An acidic pocket beside an exposed tryptophan poses a double chemical problem: a binder must accommodate carboxylates that are costly to strip of water while also fitting against a nonpolar ring. The site belongs to a ribonuclease H-like protein from Agaricomycetes, and its partner here is a helical minibinder of 77 residues. All structures and binding changes below are computed, not measured in the lab.

Target sequence: MAFQAPLDRAAGPLVWIDCEMTGLDHKKDKIIEIAVLITDGNLQIVDEGIDYVVRTEKSILNGMDEWCTKTHGESGLTQACLTSQWTHDIVRQKVLSYIQKWVPHNTGVLAGSSVHVDRLFLLEQMPEVVNWLRYRIVDVSSVKELSHRWYPSVRDRPHEATHRALDDIKSSIEELKRYRTLIFNPSPAPEVQPGSSSTSNKQWGF

Starting binder: GSGAGPNEQFSPAQKRALFKHIYKNAVALPDAAKRLGEALSKSKNKAEGRREARRFIAEAKDPDAKEFYREALKLMQ

Predicted complex (target, then binder):
Amino acid sequence: MAFQAPLDRAAGPLVWIDCEMTGLDHKKDKIIEIAVLITDGNLQIVDEGIDYVVRTEKSILNGMDEWCTKTHGESGLTQACLTSQWTHDIVRQKVLSYIQKWVPHNTGVLAGSSVHVDRLFLLEQMPEVVNWLRYRIVDVSSVKELSHRWYPSVRDRPHEATHRALDDIKSSIEELKRYRTLIFNPSPAPEVQPGSSSTSNKQWGF
Amino acid sequence: GSGAGPNEQFSPAQKRALFKHIYKNAVALPDAAKRLGEALSKSKNKAEGRREARRFIAEAKDPDAKEFYREALKLMQ
């Protein structure tokens, strides 16, 4: 089934976002990479997504702490920031336009892994992106917490290390699909009954 | 010395995953996130990083910090 933009609320669109930062403080540190993938409510990817590295001043990159500097230097992200053709203002416009293409205002739900942290950075630096989305979130780490509590025999899969934010999103989607299979009941088969009754329709209020 | 095997370095992807783990928890656990980041910066190899994480697990009194360090140790495999 080909997806047509925009998705409506019934399609249940999830707007998956992952960011890379210069540090830990959402009030001071900068987003330097942002990736977006959109799925429907069944976790089907509707488009190939976007992944932008933000052009970042050398002075900002030189201010990163030692671990951050080592990490982004060795991954190549620091060099990509120095040479990116996309300024912050252009990246936020491209991100917003991409999301608006796929989801109407107040329809998409922000998704990711520990995505509440990304949301703090987005509120500071790209607030129009957050304000376009619903207030709710879908956080794979929350499902992981429930899996640990209710299904302790379900082993964590080793984290698959990736090189870019878009690949991290794909990994998060696959992780959530894994939890859907392992810890959620299968979707019930549709019942074909006239008038809305089933044997349990005597259940009172559904 | 005899630590040819113990001199293995974190891969760039492991360093990225550890950094992401640190910053995703820094709002809730600022001292633990900072402590781990500093220890990783000083560690000469993967074995030292794992040793520091095990020490932090043993020392942590806050169950959330203890879990944060345990998750980091999993990323260090």

The binder's first helix spans the site, from the target's acidic D18, E20, D118 and D168 to its nonpolar L24 and W67. The second helix also lies against target W67. Substitutions always refer to the binder, and each design is made from, and compared with, the best design so far.

## Design 1

Q: Binder K15 lies against target W67 and T71 and forms a salt bridge with E74, while binder L18 touches W67. Is K15H+L18M a predicted gain, loss or neutral change for binding?

A: Neutral, so the starting design stays. H15 hydrogen bonds to target E74, and M18 still touches W67. The new side chains probably do much the same work as the old.

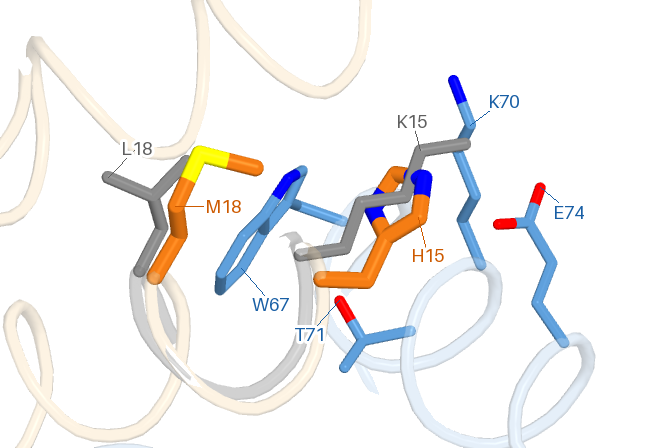
K15H+L18M near target W67, K70, T71 and E74, with old side chains gray, new ones orange and target residues blue. Dashes in these pictures mark polar contacts in a single prediction; some don't hold up in repeat predictions, and the text doesn't count them.

## Design 2

Q: Binder R16 forms salt bridges with target E20 and D168, and binder L75 rests on target H159. What is the expected effect of R16Y+L75Y?

A: It is expected to diminish binding greatly and is dropped. Neither tyrosine can be placed reliably. Losing a positive charge at the acidic pocket is a plausible cause, though L75Y may contribute.

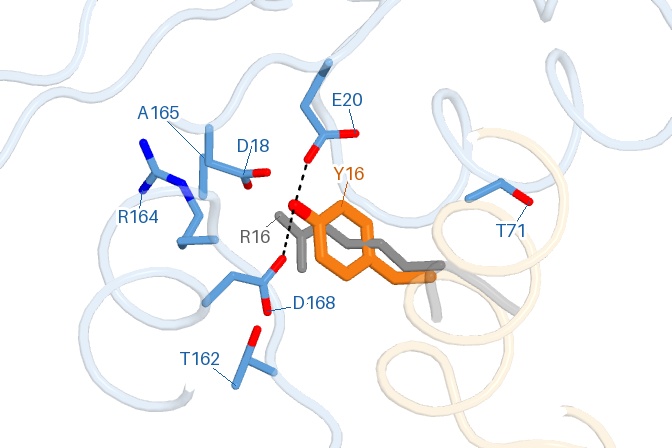
R16Y with target D18, E20, T162, R164 and D168.

## Design 3

Q: In the binder's second helix, L40 touches target W67, while S41 meets target E66 and hydrogen bonds to the W67 backbone. Would you expect L40Y+S41E to help the binder engage?

A: No, it is predicted to hinder engagement severely and is set aside. The modelled arrangement is too uncertain to read. Larger side chains may crowd target W67, and glutamate may repel target E66.

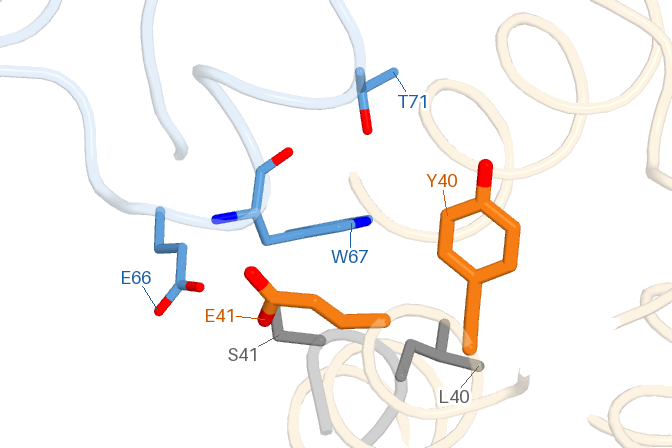
L40Y+S41E with target E66, W67 and T71.

## Design 4

Q: Binder L18 touches target W67, which G37 in the binder's second helix only grazes. In which direction does predicted binding move with L18I+G37N?

A: Sharply upward, and both substitutions carry forward. I18 stays against target W67, while N37 meets that residue and hydrogen bonds to target D65. Binder F10 now reaches W67 too. Better enclosure of the tryptophan likely helps, though neither substitution can be credited alone.

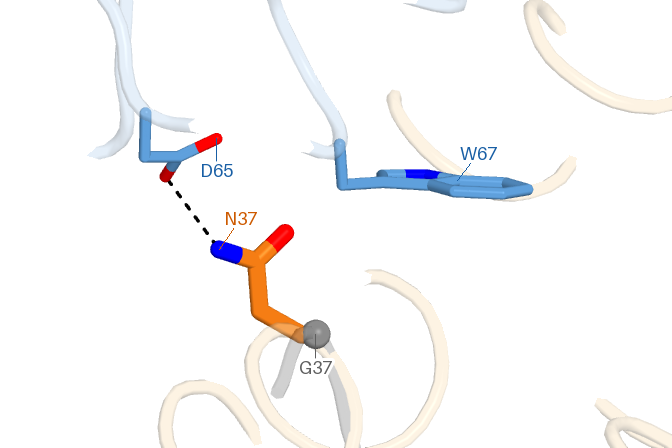
G37N with target D65 and W67.

## Design 5

Q: Binder K15 still pairs with target E74, and binder S41 contacts target E66, W67 and K70. Is K15Y+S41G predicted to give the target a stronger partner?

A: Yes, a stronger one in the model, and it becomes the best design so far. Y15 lies across target W67, K70, T71 and E74. G41 keeps a backbone hydrogen bond to target K70, and binder S43 adds another. Glycine may let the helices settle together, while tyrosine's broad surface may offset the lost salt bridge.

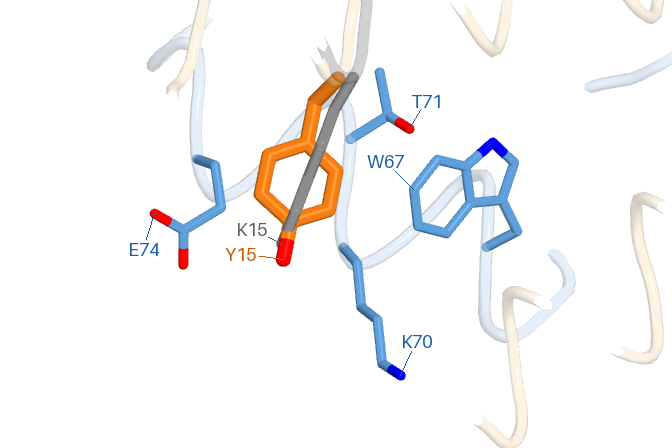
K15Y with target W67, K70, T71 and E74.

## Design 6

Q: F10, in a binder loop, touches target W67. Binder K24 forms salt bridges with target D18 and D118 and hydrogen bonds to the S113 backbone. Is F10W+K24I a gain, a loss or neutral?

A: A predicted loss, and it is not kept. W10 still meets target W67, but I24 makes only packing contacts, with target S114 and V117. Binder K20 also loses its salt bridge to target E20. Poorer charge pairing is the likely cost.

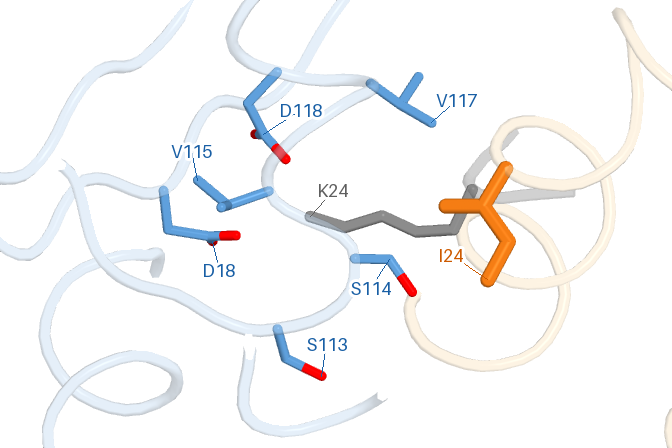
K24I with target D18, S113, S114, V117 and D118.

## Design 7

Q: Binder K20 pairs with target D18, E20 and D168, and the backbone of binder G41 bonds to target K70. What effect should K20W+G41V have?

A: Binding is expected to fall steeply, so the pair is discarded. The prediction yields no dependable placement. Tryptophan would put uncharged bulk among carboxylates, and valine may crowd the second helix's contact with the target. Either could be responsible.

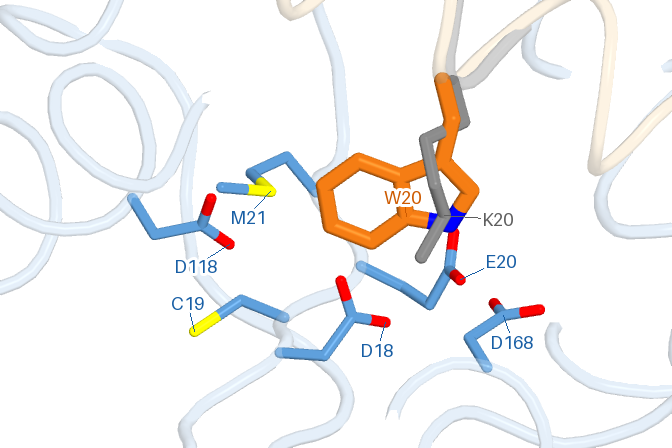
K20W, overlaid on the earlier design's pose, with target D18, E20, D118 and D168.

## Design 8

Q: In the binder's first helix, Q14 has no consistent target contact, and I18 touches target W67. Would you expect Q14N+I18L to help engagement?

A: No, predicted engagement is far poorer, so Q14 and I18 stay. L18 still touches target W67 and N14 finds no steady partner, so the contacts do not explain the drop. Together with design 4, this hints that isoleucine fits better, but asparagine's low helix propensity could also matter.

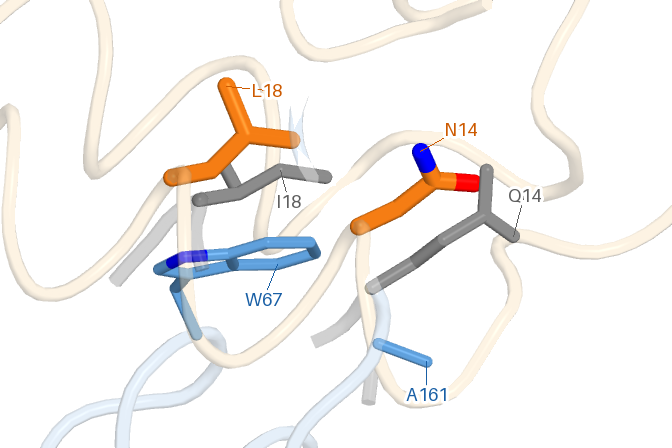
Q14N+I18L with target W67 and A161.

## Design 9

Q: Binder F19 nestles among target G23, L24, W67, C68, T71 and H72, while binder L75 now only brushes target H159. Which way does F19L+L75Y move binding?

A: Neither way appreciably in the prediction, so the best design so far stands. L19 retains target W67, C68 and T71, Y75 rests on target H159, and binder Y23 rearranges its hydrogen bonds. Leucine may suffice, or gains and losses may cancel.

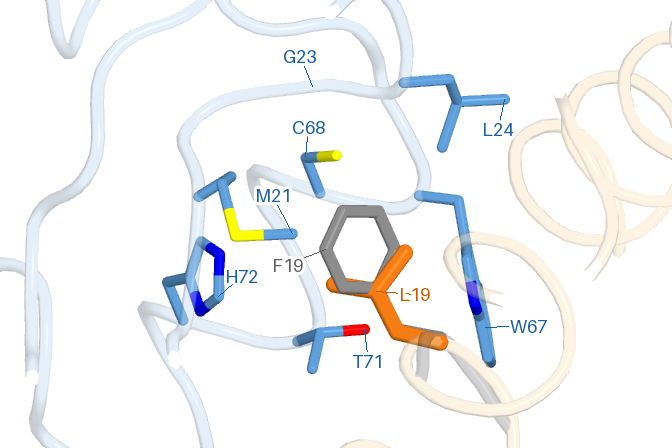
F19L with target G23, L24, W67, C68, T71 and H72.

## Design 10

Q: Binder I22 touches target L24, and binder G41 meets target K70 through its backbone. Does I22L+G41L make a stronger partner?

A: No, it is predicted to make a much weaker one and is dropped. L22 still touches target L24, and L41 presses against target D65, E66 and W67. The backbone bonds from binder positions 41 and 43 to target K70 disappear, and binder N37 leaves W67. Bulk at 41 probably wedges the helices apart, consistent with designs 3 and 7.

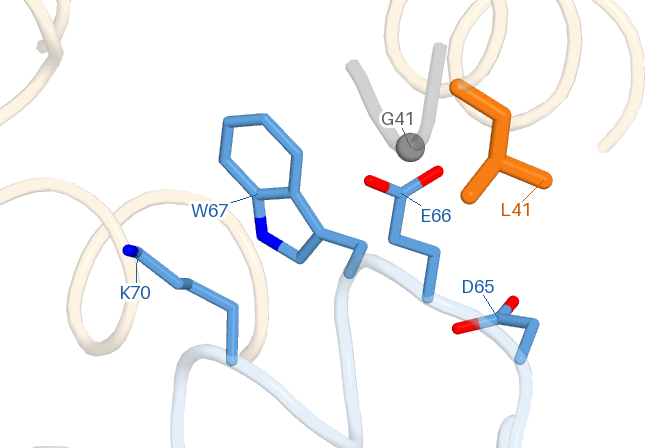
G41L with target D65, E66, W67 and K70.

## Design 11

Q: Binder Y15 covers target W67, K70, T71 and E74, and binder R16 pairs with target E20 and D168. Would you label Y15I+R16W a gain, a loss or neutral?

A: A large predicted loss, so neither is kept. I15 touches the same residues as tyrosine. W16 sits against target E20 and hydrogen bonds to D168 but cannot form salt bridges, and binder F19 slips off target G23 and L24. Packing seems a poor replacement for arginine's charge, although I15 may share the blame.

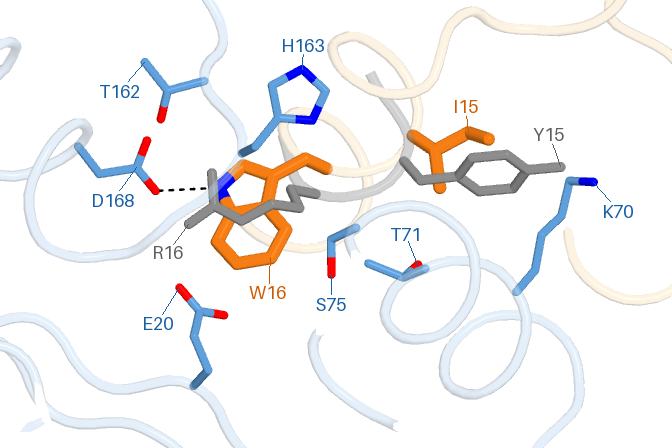
Y15I+R16W with target E20, K70, T71, T162 and D168.

## Design 12

Q: Binder Y15 lies along the target helix bearing W67. Binder N37 touches target L24 and W67 and hydrogen bonds to D65. What is the expected effect of Y15M+N37M?

A: Essentially none is expected, and the pair is not adopted. M15 keeps tyrosine's neighbors, while M37 touches target L24, D65 and W67 without the hydrogen bond. Covering this surface may matter more than that particular bond.

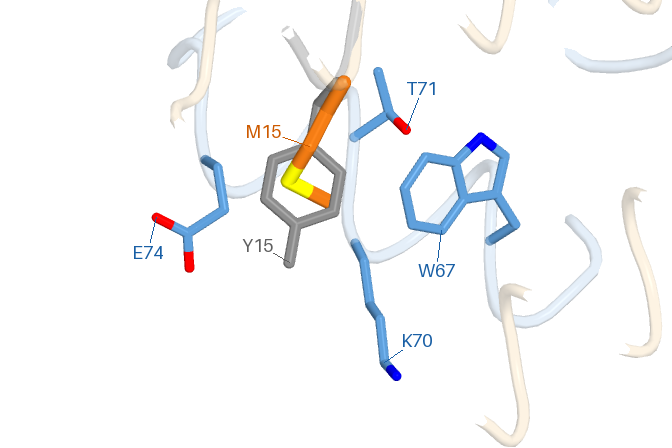
Y15M with target W67, K70, T71 and E74.

## Design 13

Q: Binder K24 pairs with target D18 and D118, while binder K42 skims target E66 and K70. Should K24H+K42E help the binder engage?

A: No, it is expected to hinder engagement, so both lysines stay. H24 hydrogen bonds to target D118 and the S113 backbone, but the salt bridges are gone. As in design 6, lost charge at 24 is a likely cause, since histidine is usually neutral. E42 hardly reaches target E66, though repulsion there is possible.

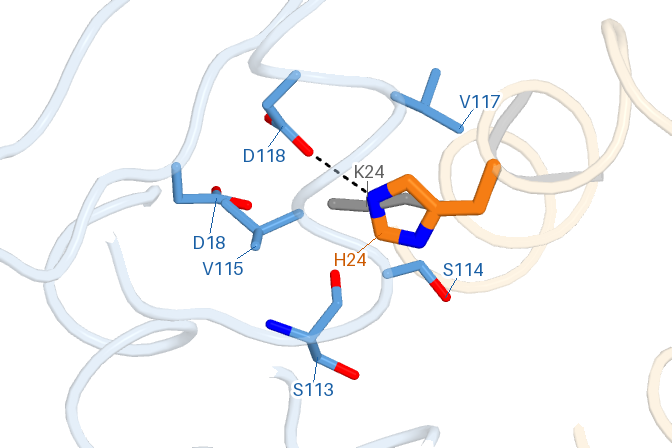
K24H with target D18, S113, S114 and D118.

## Design 14

Q: Binder Y15 touches target W67, K70, T71 and E74. Binder Y23 lies against target M21 and L24 and hydrogen bonds to the C19 backbone. In which direction does Y15M+Y23R move binding?

A: Upward: predicted binding improves, and both substitutions carry forward. Both new residues preserve those contacts, and R23 adds a salt bridge to target E20 and contact with F121. The added charge is the likelier cause, since Y15M was part of a neutral pair in design 12, but neither is tested alone.

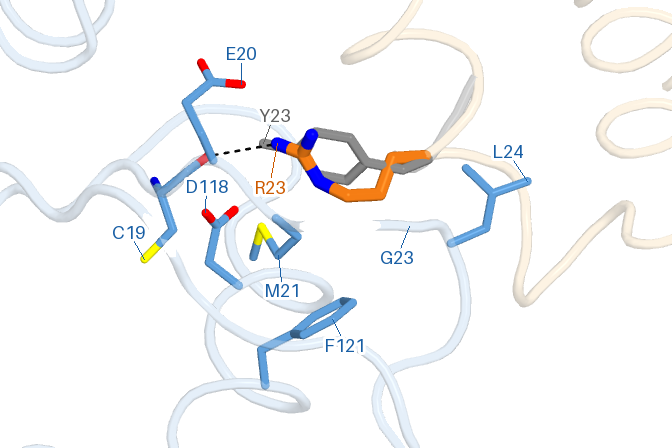
Y23R with target C19, E20, M21, L24 and F121.

## Design 15

Q: Binder R23 now bonds to target E20 and the C19 backbone, and binder A26 touches target L24. Does R23H+A26L offer a stronger partner than the best design so far?

A: No, a far weaker one by prediction, and it is rejected. H23 touches target M21, L24, V117 and F121 but loses arginine's polar bonds. L26 still meets target L24, while binder F19 loses that contact. Both lost charge and crowding may contribute.

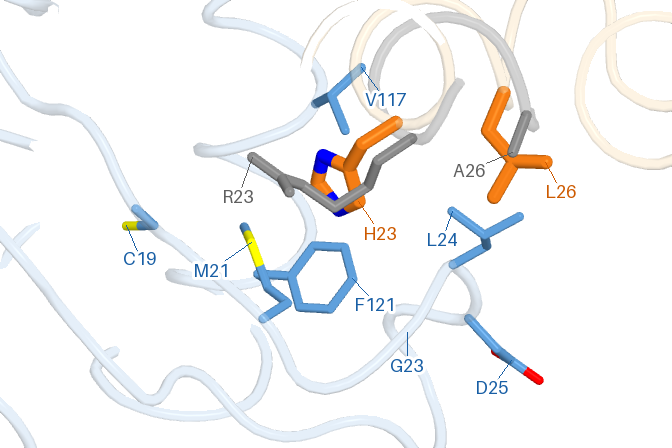
R23H+A26L with target C19, M21, L24, V117 and F121.

## Design 16

Q: Binder R16 pairs with target E20 and D168, and binder K24 with target D18 and D118. Is R16W+K24Y a gain, a loss or neutral?

A: A large loss in predicted binding, so it goes no further. W16 hydrogen bonds to target D168 and the T162 backbone, and Y24 to the backbone of target S113. Neutral hydrogen bond donors apparently cannot stand in for salt bridges in so acidic a pocket.

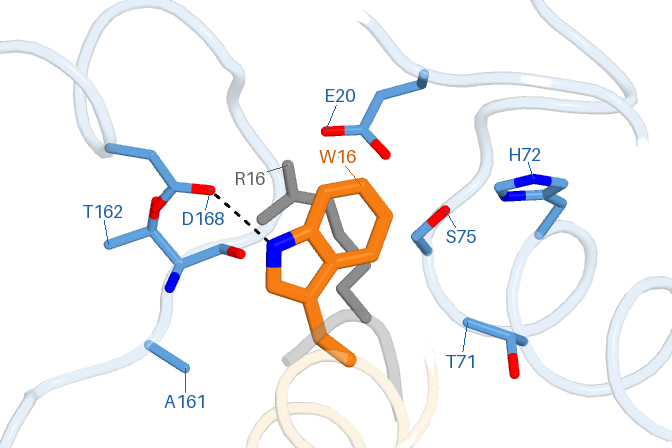
R16W with target E20, T71, T162 and D168.

## Design 17

Q: Binder A13 touches target A161 and T162, and binder F19 sits between target L24 and the W67 helix. Would you expect A13L+F19L to help engagement?

A: No, modelled engagement seems unaffected, and neither is adopted. L13 additionally reaches target H163, while L19 gives up target G23 and L24 but keeps W67, C68, T71 and H72. As in design 9, an aromatic ring at 19 appears dispensable, though the other substitution could be compensating.

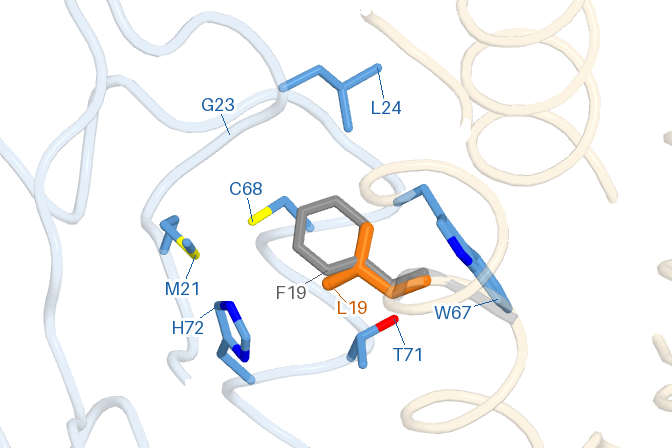
F19L with target G23, L24, W67, C68, T71 and H72.

## What the target wants

The best design overall is design 14, which carries K15M+L18I+Y23R+G37N+S41G relative to the start. It is predicted to bind far better than the starting binder, and its interface is modelled with confidence.

Final binder: GSGAGPNEQFSPAQMRAIFKHIRKNAVALPDAAKRLNEALGKSKNKAEGRREARRFIAEAKDPDAKEFYREALKLMQ

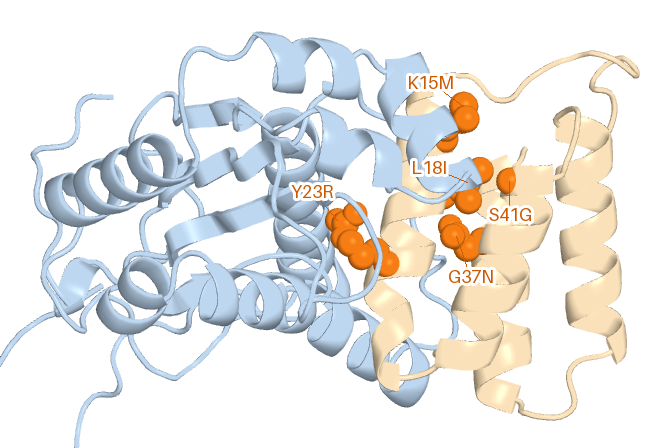
The whole final complex, with the target pale blue, the binder pale orange and side chains that differ from the start as orange spheres.

The predictions favor long, positively charged side chains along the binder's first helix. R16, K20, R23 and K24 together pair with the target's D18, E20, D118 and D168.

Around target W67, they favor close cover from binder F10, M15, I18, F19, N37 and L40, with binder I22 and A26 against target L24. Binder position 15 appears to accept methionine or tyrosine, 19 phenylalanine or leucine, and 37 asparagine or methionine. Glycine is favored at 41, where the binder's backbone approaches target K70.

Because substitutions come in pairs, these single-position preferences remain inferences. The predictions argue most consistently against replacing the binder's positive charges at the pocket with neutral side chains, and against adding bulk at position 41.